The nanobody covered a largely helical surface of sulfhydryl light chain, an oyster (Ostreidae) protein, where a hydrophobic patch lay beside polar and charged side chains. All structures and binding outcomes here were computed by a model, and none was measured.

Target sequence: MANKLVKTEAAWEKFFEKADVNSDGSVSIDELKHILTVEYNQKLSDREIAEMFRDIDKNGDGQITKEEFLSEMMKTERKTAVKEAFQKIDKSGDGKLQKAEVAAAMRDIGHFTEEEIDKMIKKADKNNDGVIDLEEFEKEVY

Starting nanobody: EVQLVESGGGVVQPGGSLRLSCVASRISFIFHTMAWYRQTPGNQRDWLATINFPGATNYADSVKGRFTVSRDNAKNTVYLQMNSLRPEDTALYYCRDLNKDYWGQGTLVTVSS

Predicted complex (target, then binder):
Amino acid sequence: MANKLVKTEAAWEKFFEKADVNSDGSVSIDELKHILTVEYNQKLSDREIAEMFRDIDKNGDGQITKEEFLSEMMKTERKTAVKEAFQKIDKSGDGKLQKAEVAAAMRDIGHFTEEEIDKMIKKADKNNDGVIDLEEFEKEVY
Amino acid sequence: EVQLVESGGGVVQPGGSLRLSCVASRISFIFHTMAWYRQTPGNQRDWLATINFPGATNYADSVKGRFTVSRDNAKNTVYLQMNSLRPEDTALYYCRDLNKDYWGQGTLVTVSS
Repeated sequence: MANKLVKTEAAWEKFFEKADVNSDGSVSIDELKHILTVEYNQKLSDREIAEMFRDIDKNGDGQITKEEFLSEMMKTERKTAVKEAFQKIDKSGDGKLQKAEVAAAMRDIGHFTEEEIDKMIKKADKNNDGVIDLEEFEKEVY
Repeated sequence: EVQLVESGGGVVQPGGSLRLSCVASRISFIFHTMAWYRQTPGNQRDWLATINFPGATNYADSVKGRFTVSRDNAKNTVYLQMNSLRPEDTALYYCRDLNKDYWGQGTLVTVSS
């Protein structure tokens, strides 16, 4: 469990390294389109590729660094890991959990510092009653 | 939007194998994380396995070593290979897109002698 996000990040890093054919630490939109089309046989429109690239290429210079790519992909990976972990512990299905349970689940996922966990829980427990609404928490993680 | 369709369920004897498939009927698992769950009557769906777009996998302890998740991104399909099946594996099996929070309709697996 604790190594789940480490494995997912490593897999994304390998993907980026394949896309970065010249190994310069950056990937262009053409390189991204190429690997998705050729290696992954994805039928993507130019619009779809451009939208994916724009969400990652924050400064709009046509190049994505490894750090930008991993940062964006790992936001999504953390969100999916949280959804999965919380479904396990929300036995009643009412979407209400104690903050200690939420904190323990986030620690078990890994790839969250204690500071990150505390910050996210503090934002989610707005009335400071120690009960976390999972739908609201997922919004705050972003 | 995305419709997920599971198939491959059926009746099998203990110790047998089955391969489940999950196909998206609309586009595309690109950058999506996909998962398999199962549900017995009166219980919540239990997570079994997860696979991200580049292929990293994770498994619940109850199925580790017996079940294998894989994906064929060219076919927008995710698979669950189930080996060494036991009667307690009898359940309705679901595919889930964790990015969009979509679920399939489920495919029934019955392990019975």

Numbering is sequential along each chain, without an antibody scheme. Initially, binder F31 in CDR1 and F53 in CDR2 rested on the patch around target W12 and L36, while framework residues Y37 and W47 reached target Q87 and E84. Each step mutated the running best and was compared with it.

## Step 1: N58D+R96P

N58D+R96P was predicted to diminish binding. In CDR2, N58 had rested against target K4, whereas D58 lay against target E84, pairing like charges. In CDR3, proline gave up a faint contact with target Q87. The pose also shifted, drawing binder I30 off target L44 and M52. Repulsion may have contributed, but neither mutation was isolated.

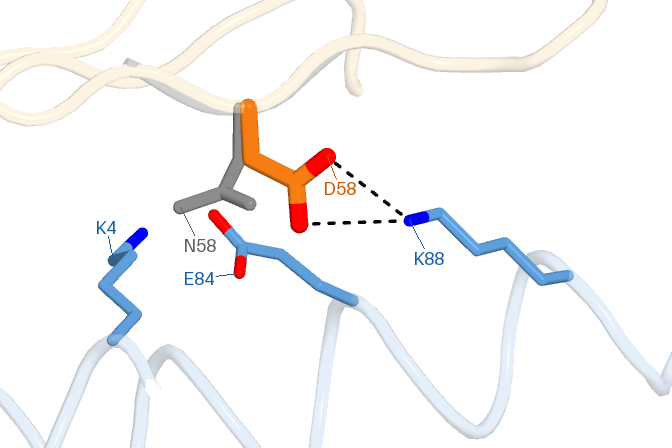
N58D near target K4, E84 and K88, with the old binder laid onto the new pose, the old side chain gray, the new orange and target residues blue. The close-ups each come from a single predicted structure, whose polar contacts are dashed; the discussion ignores those that don't recur across predictions.

## Step 2: I30V+N58D+R96K+N99W

Together, I30V+N58D+R96K+N99W diminished predicted binding. V30 in CDR1 kept isoleucine's contacts and added target L36, D58 stayed against target K4, and W99 in CDR3 settled on target T76. K96 found no lasting partner, though binder D101 gained a salt bridge to target K83. These mostly favorable contacts did not explain the decline.

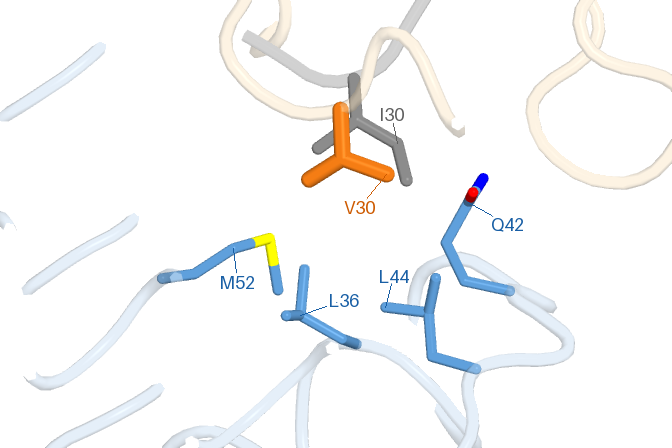
I30V with target L36, Q42, L44 and M52.

## Step 3: S28N+A56L

S28N+A56L was predicted to boost binding and became the running best. In CDR1, S28 had lacked a steady partner, but the longer N28 hydrogen-bonded to target Q42 and leaned on L44. In CDR2, L56 traded alanine's contact with target T8 for K4 and K7, whose long hydrocarbon stems can accommodate leucine. Either mutation could have supplied the gain.

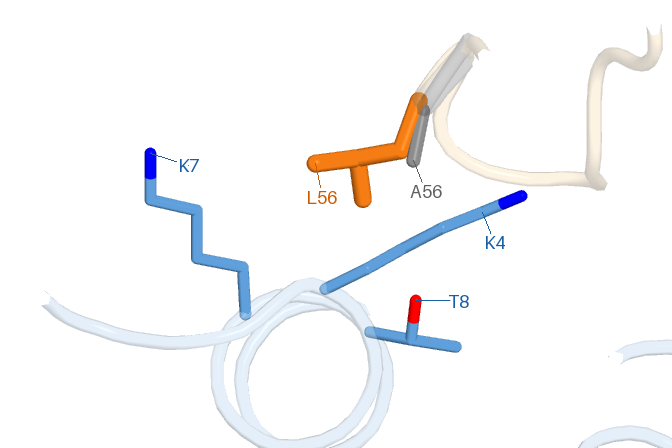
A56L with target K4, K7 and T8, the old binder laid onto the new pose.

## Step 4: I30L+L56Y

With I30L+L56Y, predicted binding was essentially unchanged, and the running best stood. L30 kept target Y40 and Q42 but lost L36, while Y56 added target T8 to K4 and K7. Both positions seemed tolerant, although opposing effects could have cancelled.

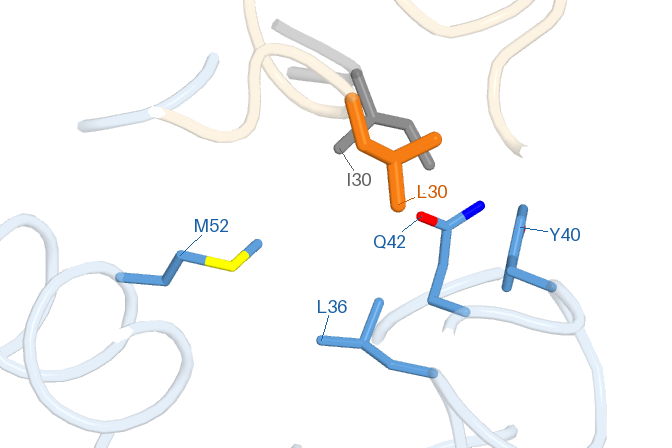
I30L with target L36, Y40, Q42 and M52.

## Step 5: F53L+Y59Q

F53L+Y59Q was predicted to diminish binding sharply. L53 touched the same target residues as phenylalanine, W12, F15 and Y40, though its branched shape may have fitted them less well. In CDR2, Q59 lost tyrosine's glancing contact with target K88. Binder N52 also lost its hydrogen bond to target T8, and the cause remained unresolved.

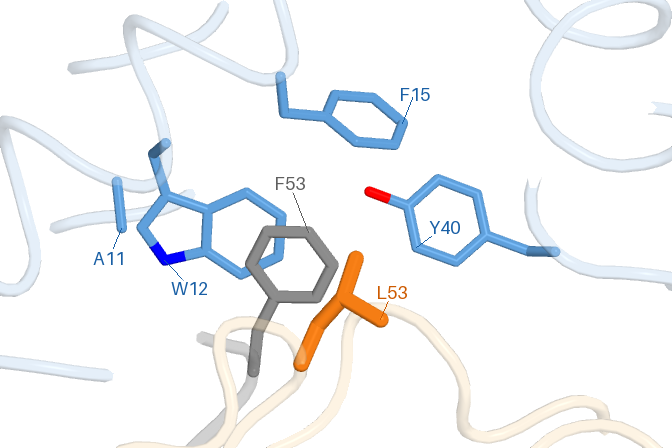
F53L with target A11, W12, F15 and Y40.

## Step 6: N28S+G55L+L56D+N58D

For N28S+G55L+L56D+N58D, the model predicted greatly diminished binding. S28 kept the hydrogen bond to target Q42 but left L44, and L55 in CDR2, like glycine, had no steady contact. D56 exchanged packing on target K4 and K7 for a hydrogen bond to T8. D58 formed a salt bridge with target K4 but replaced a hydrogen bond to E84 with a like-charge encounter. Lost packing and repulsion plausibly outweighed the new bonds.

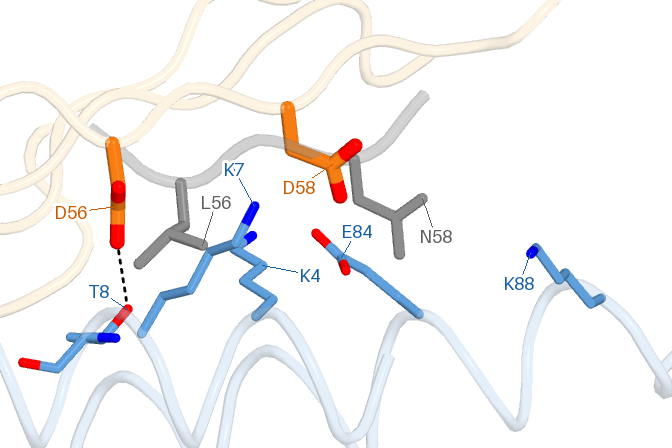
L56D and N58D with target K4, K7, T8, E84 and K88.

## Step 7: N99T

N99T alone boosted predicted binding and was carried forward. N99 had only grazed target T76 and T80, whereas threonine packed against T76, perhaps through its methyl group. Binder Y37 also gained a hydrogen bond to target Q87, and binder L98 gained packing on K83, suggesting better seating along that helix.

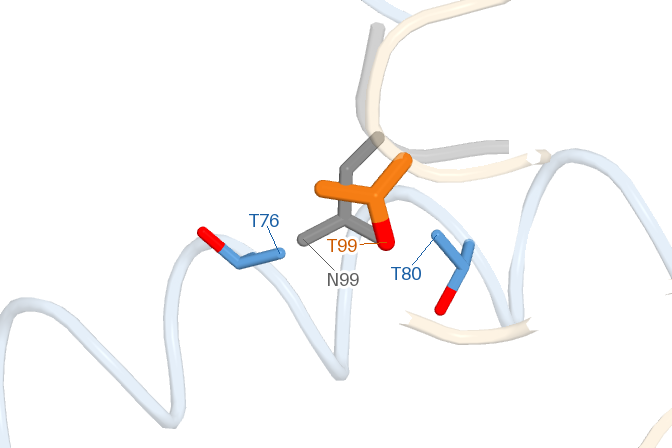
N99T with target T76 and T80.

## Step 8: P54Y+R96K

P54Y+R96K was predicted to diminish binding greatly. In CDR2, P54 had touched target T8 and A11, but tyrosine kept only A11. K96 left arginine's like-charge neighbor, target K83, without finding a partner. Binder Y37 lost its bond to target Q87 and binder F53 left F15, so the disturbance spread beyond both mutations.

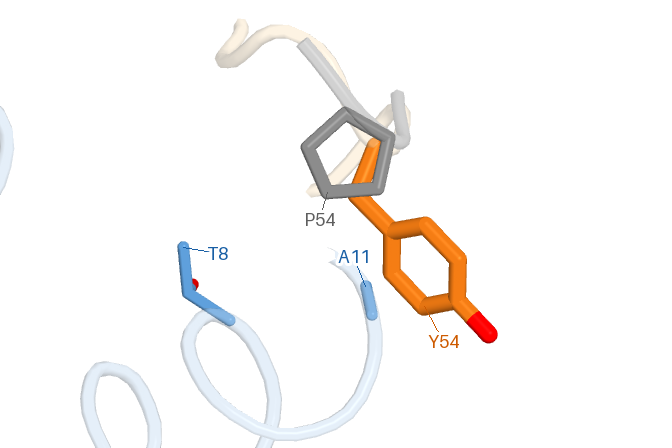
P54Y with target T8 and A11.

## Step 9: N52D+N58D+Y59F+L98F

After N52D+N58D+Y59F+L98F, predicted binding was much diminished. In CDR2, D52 lost the hydrogen bond to target T8, D58 traded bonds to target E84 and K88 for a salt bridge with K7, and F59 no longer brushed K88. In CDR3, F98 left target K83 and spread over M1, E77, T80 and A81. The pose shifted, costing CDR1 contacts with target L36, Y40 and Q42, which the new packing apparently could not repay.

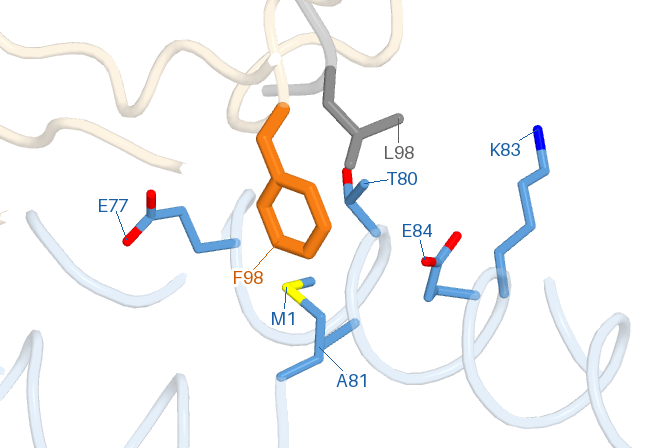
L98F with target M1, E77, T80, A81, K83 and E84.

## Step 10: L98V

The single mutation L98V was predicted to diminish binding sharply. Valine retained contact with target T80 and the backbone hydrogen bond to K83, but lost leucine's packing on K83. Binder W47 and N58 also lost packing on target Q87 and E84, respectively. Branching next to the backbone may have suited this position poorly.

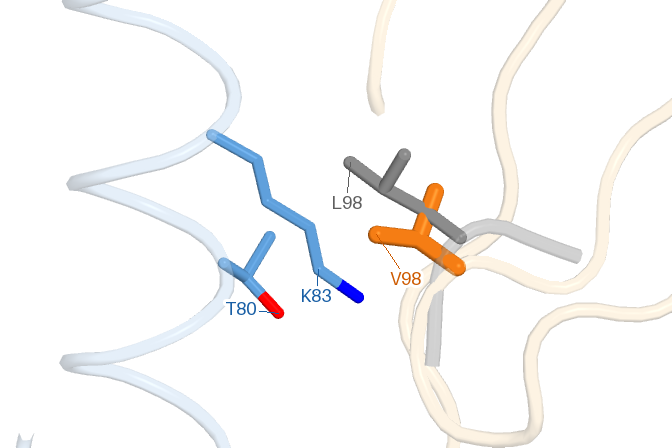
L98V with target T80 and K83.

## Step 11: N28H+T33Y+T50S+N52D

N28H+T33Y+T50S+N52D greatly diminished predicted binding. H28 hydrogen-bonded to target E48 instead of Q42, and Y33 in CDR1 extended from target T80 to K4 and E77. S50 in CDR2 kept threonine's bond to target E84 but lost its packing. D52 still bonded to target T8, but placed a negative charge near E77. That repulsion was one possible cause, alongside binder L98 losing target K83.

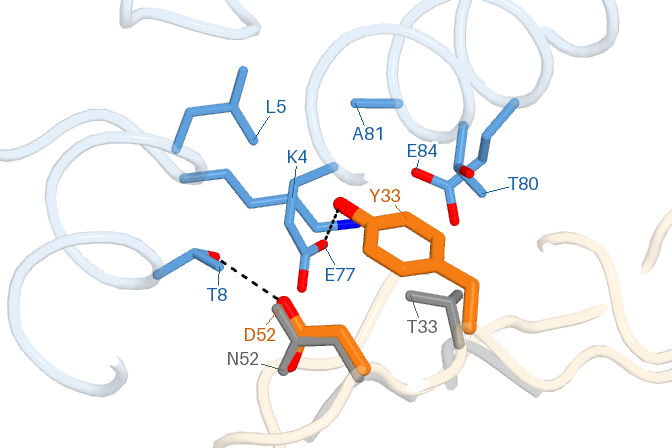
T33Y and N52D with target K4, T8, E77, T80 and E84.

## Step 12: I30L+P54F+L98N+T99N

I30L+P54F+L98N+T99N was predicted to boost binding and became the running best. L30 exchanged target Y40 for M52, and F54 exchanged target T8 for W12, a suitable aromatic partner. N98 gave up target K83 but hydrogen-bonded to T80, while the restored N99 stayed against T76. Binder F31 also reached target L32 and I56. Fuller hydrophobic packing may have outweighed lost bonds to target Q42 and Q87, though no mutation could be credited alone.

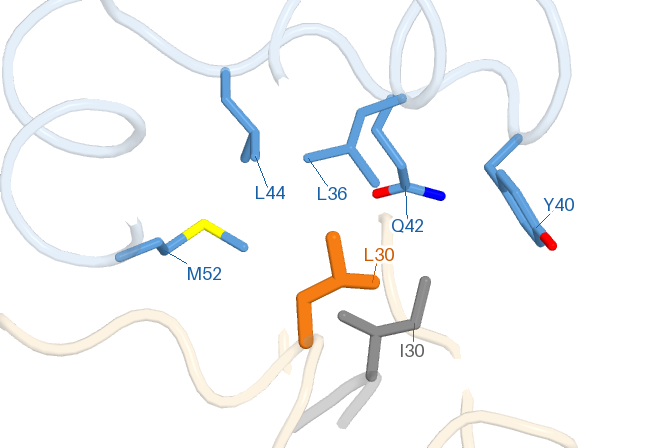
I30L with target L36, Y40, Q42, L44 and M52.

## Step 13: T50P+F54I+T57N+N99F

T50P+F54I+T57N+N99F was predicted to diminish binding substantially. P50, lacking a hydroxyl, lost the hydrogen bond to target E84, and I54 kept target A11 but lost W12. N57 in CDR2 skimmed target K4 as threonine had, while F99 moved from target T76 to D55 and M73. Binder L30 and F53 also shed hydrophobic contacts, suggesting a looser hold on the patch.

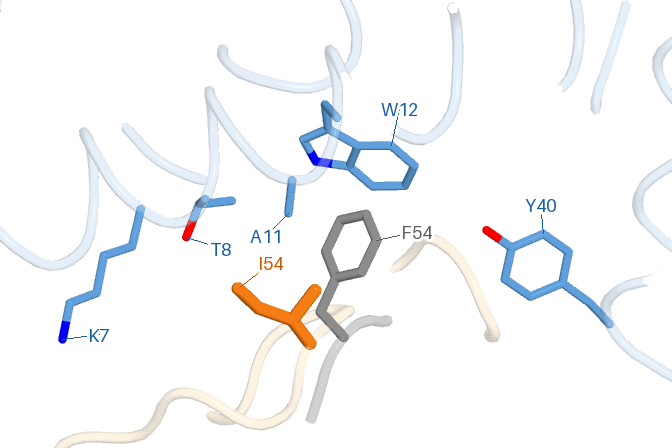
F54I with target K7, T8, A11, W12 and Y40.

## Step 14: F53M+L56P

F53M+L56P left predicted binding about level and was not retained. Flexible, nonpolar M53 preserved the contacts with target W12, F15 and Y40, so a ring appeared unnecessary there. P56 lost target K4, K7 and T8, perhaps offset by new hydrogen bonds from binder W47, N52 and N58.

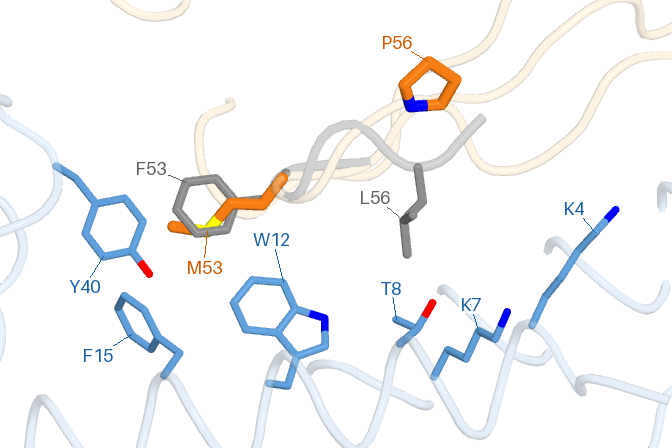
F53M and L56P with target K4, K7, T8, W12, F15 and Y40.

## Step 15: R96D

R96D was predicted to diminish binding. It removed the like-charge pairing with target K83, yet aspartate formed no salt bridge. Binder Y37 lost packing on K83, and binder W47 lost its backbone bond to target Q87. Arginine may have supported these neighbors, since its own target contacts did not explain the result.

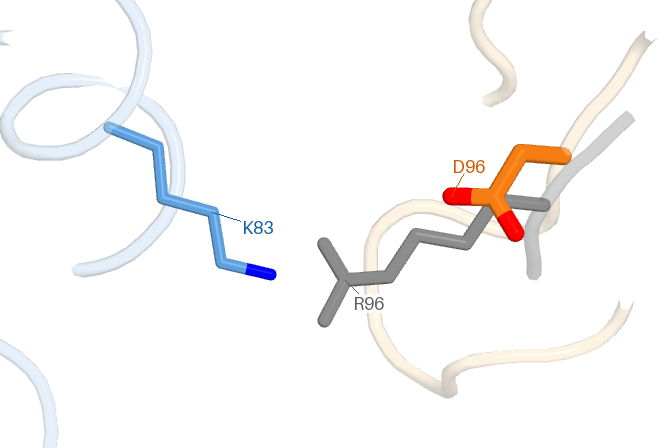
R96D with target K83.

## Step 16: F31K+L56M

With F31K+L56M, the model predicted sharply diminished binding. F31 had nestled among target W12, F15, L32, L36, M52, I56 and M73. Lysine, costly to bury, abandoned them for a salt bridge with target E72. M56 merely lost target K4, and position 56 had tolerated other replacements, so the emptied pocket was the likelier cause.

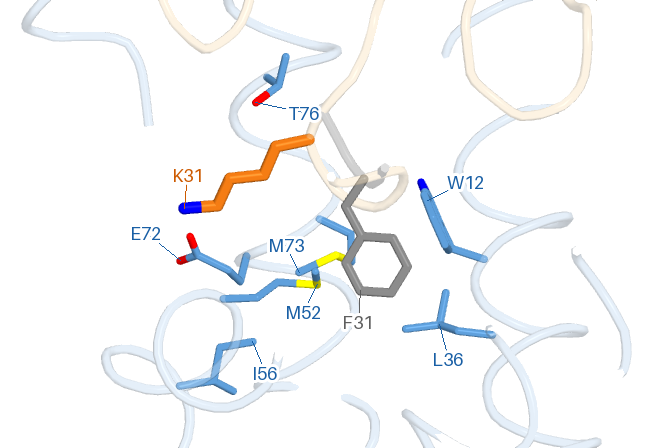
F31K with target W12, L36, M52, I56, E72 and M73.

## Step 17: T33I

T33I made no appreciable difference to predicted binding and was not retained. Isoleucine replaced a hydrogen bond to target E77 with packing on T76, E77 and T80. Binder N52 picked up a bond to E77, which may have evened the exchange.

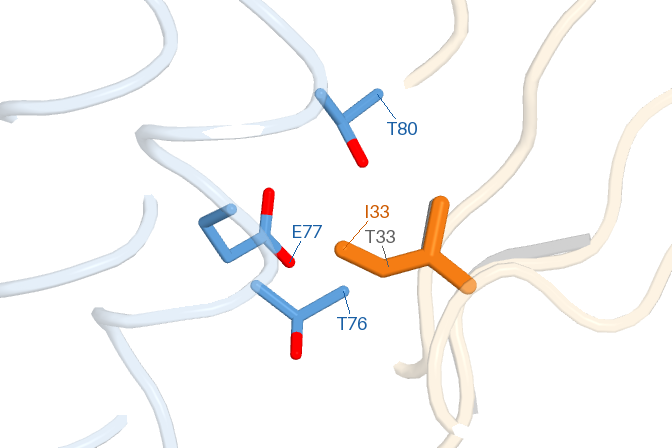
T33I with target T76, E77 and T80.

## What the predictions favored

The overall best came from step 12 and differed from the start by S28N+I30L+P54F+A56L+L98N. It was predicted to bind far better than the starting nanobody, with a confidently modelled interface.

Final nanobody: EVQLVESGGGVVQPGGSLRLSCVASRINFLFHTMAWYRQTPGNQRDWLATINFFGLTNYADSVKGRFTVSRDNAKNTVYLQMNSLRPEDTALYYCRDNNKDYWGQGTLVTVSS

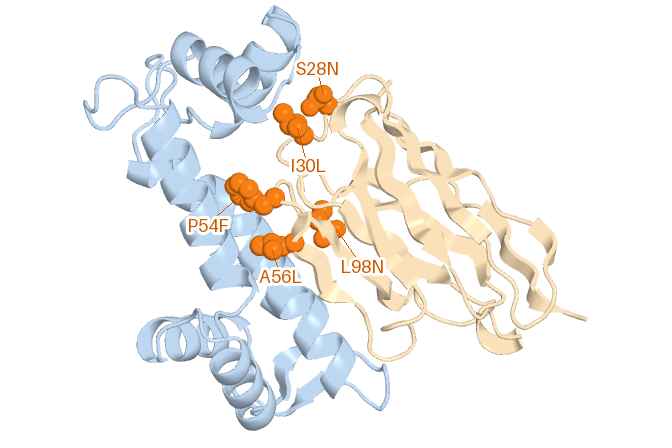
The final complex, with the target pale blue, the binder pale orange and side chains differing from the start as orange spheres.

The predictions favored a hydrophobic center: phenylalanine at binder position 31 in the pocket lined by target W12, F15 and L36, an aliphatic residue at 30, phenylalanine or methionine at 53, and phenylalanine at 54 against target A11 and W12. Tyrosine and isoleucine at 54 appeared only in poorer combinations. Positions 33 and 56 were more forgiving.

Around that center, they favored neutral hydrogen-bonding side chains: binder T50 and N58 at target E84, N52 at T8, and N98 at T80. Threonine or asparagine at binder 99 rested on target T76, binder Y37 and W47 lay along the same target helix, and binder K100 paired with target D55.

They argued against valine at binder 98 and, less directly, a charge at 31. Every design with aspartate at 52 or 58, or a replacement for R96 or Y59, also had weaker predicted binding, although only R96D was tested alone.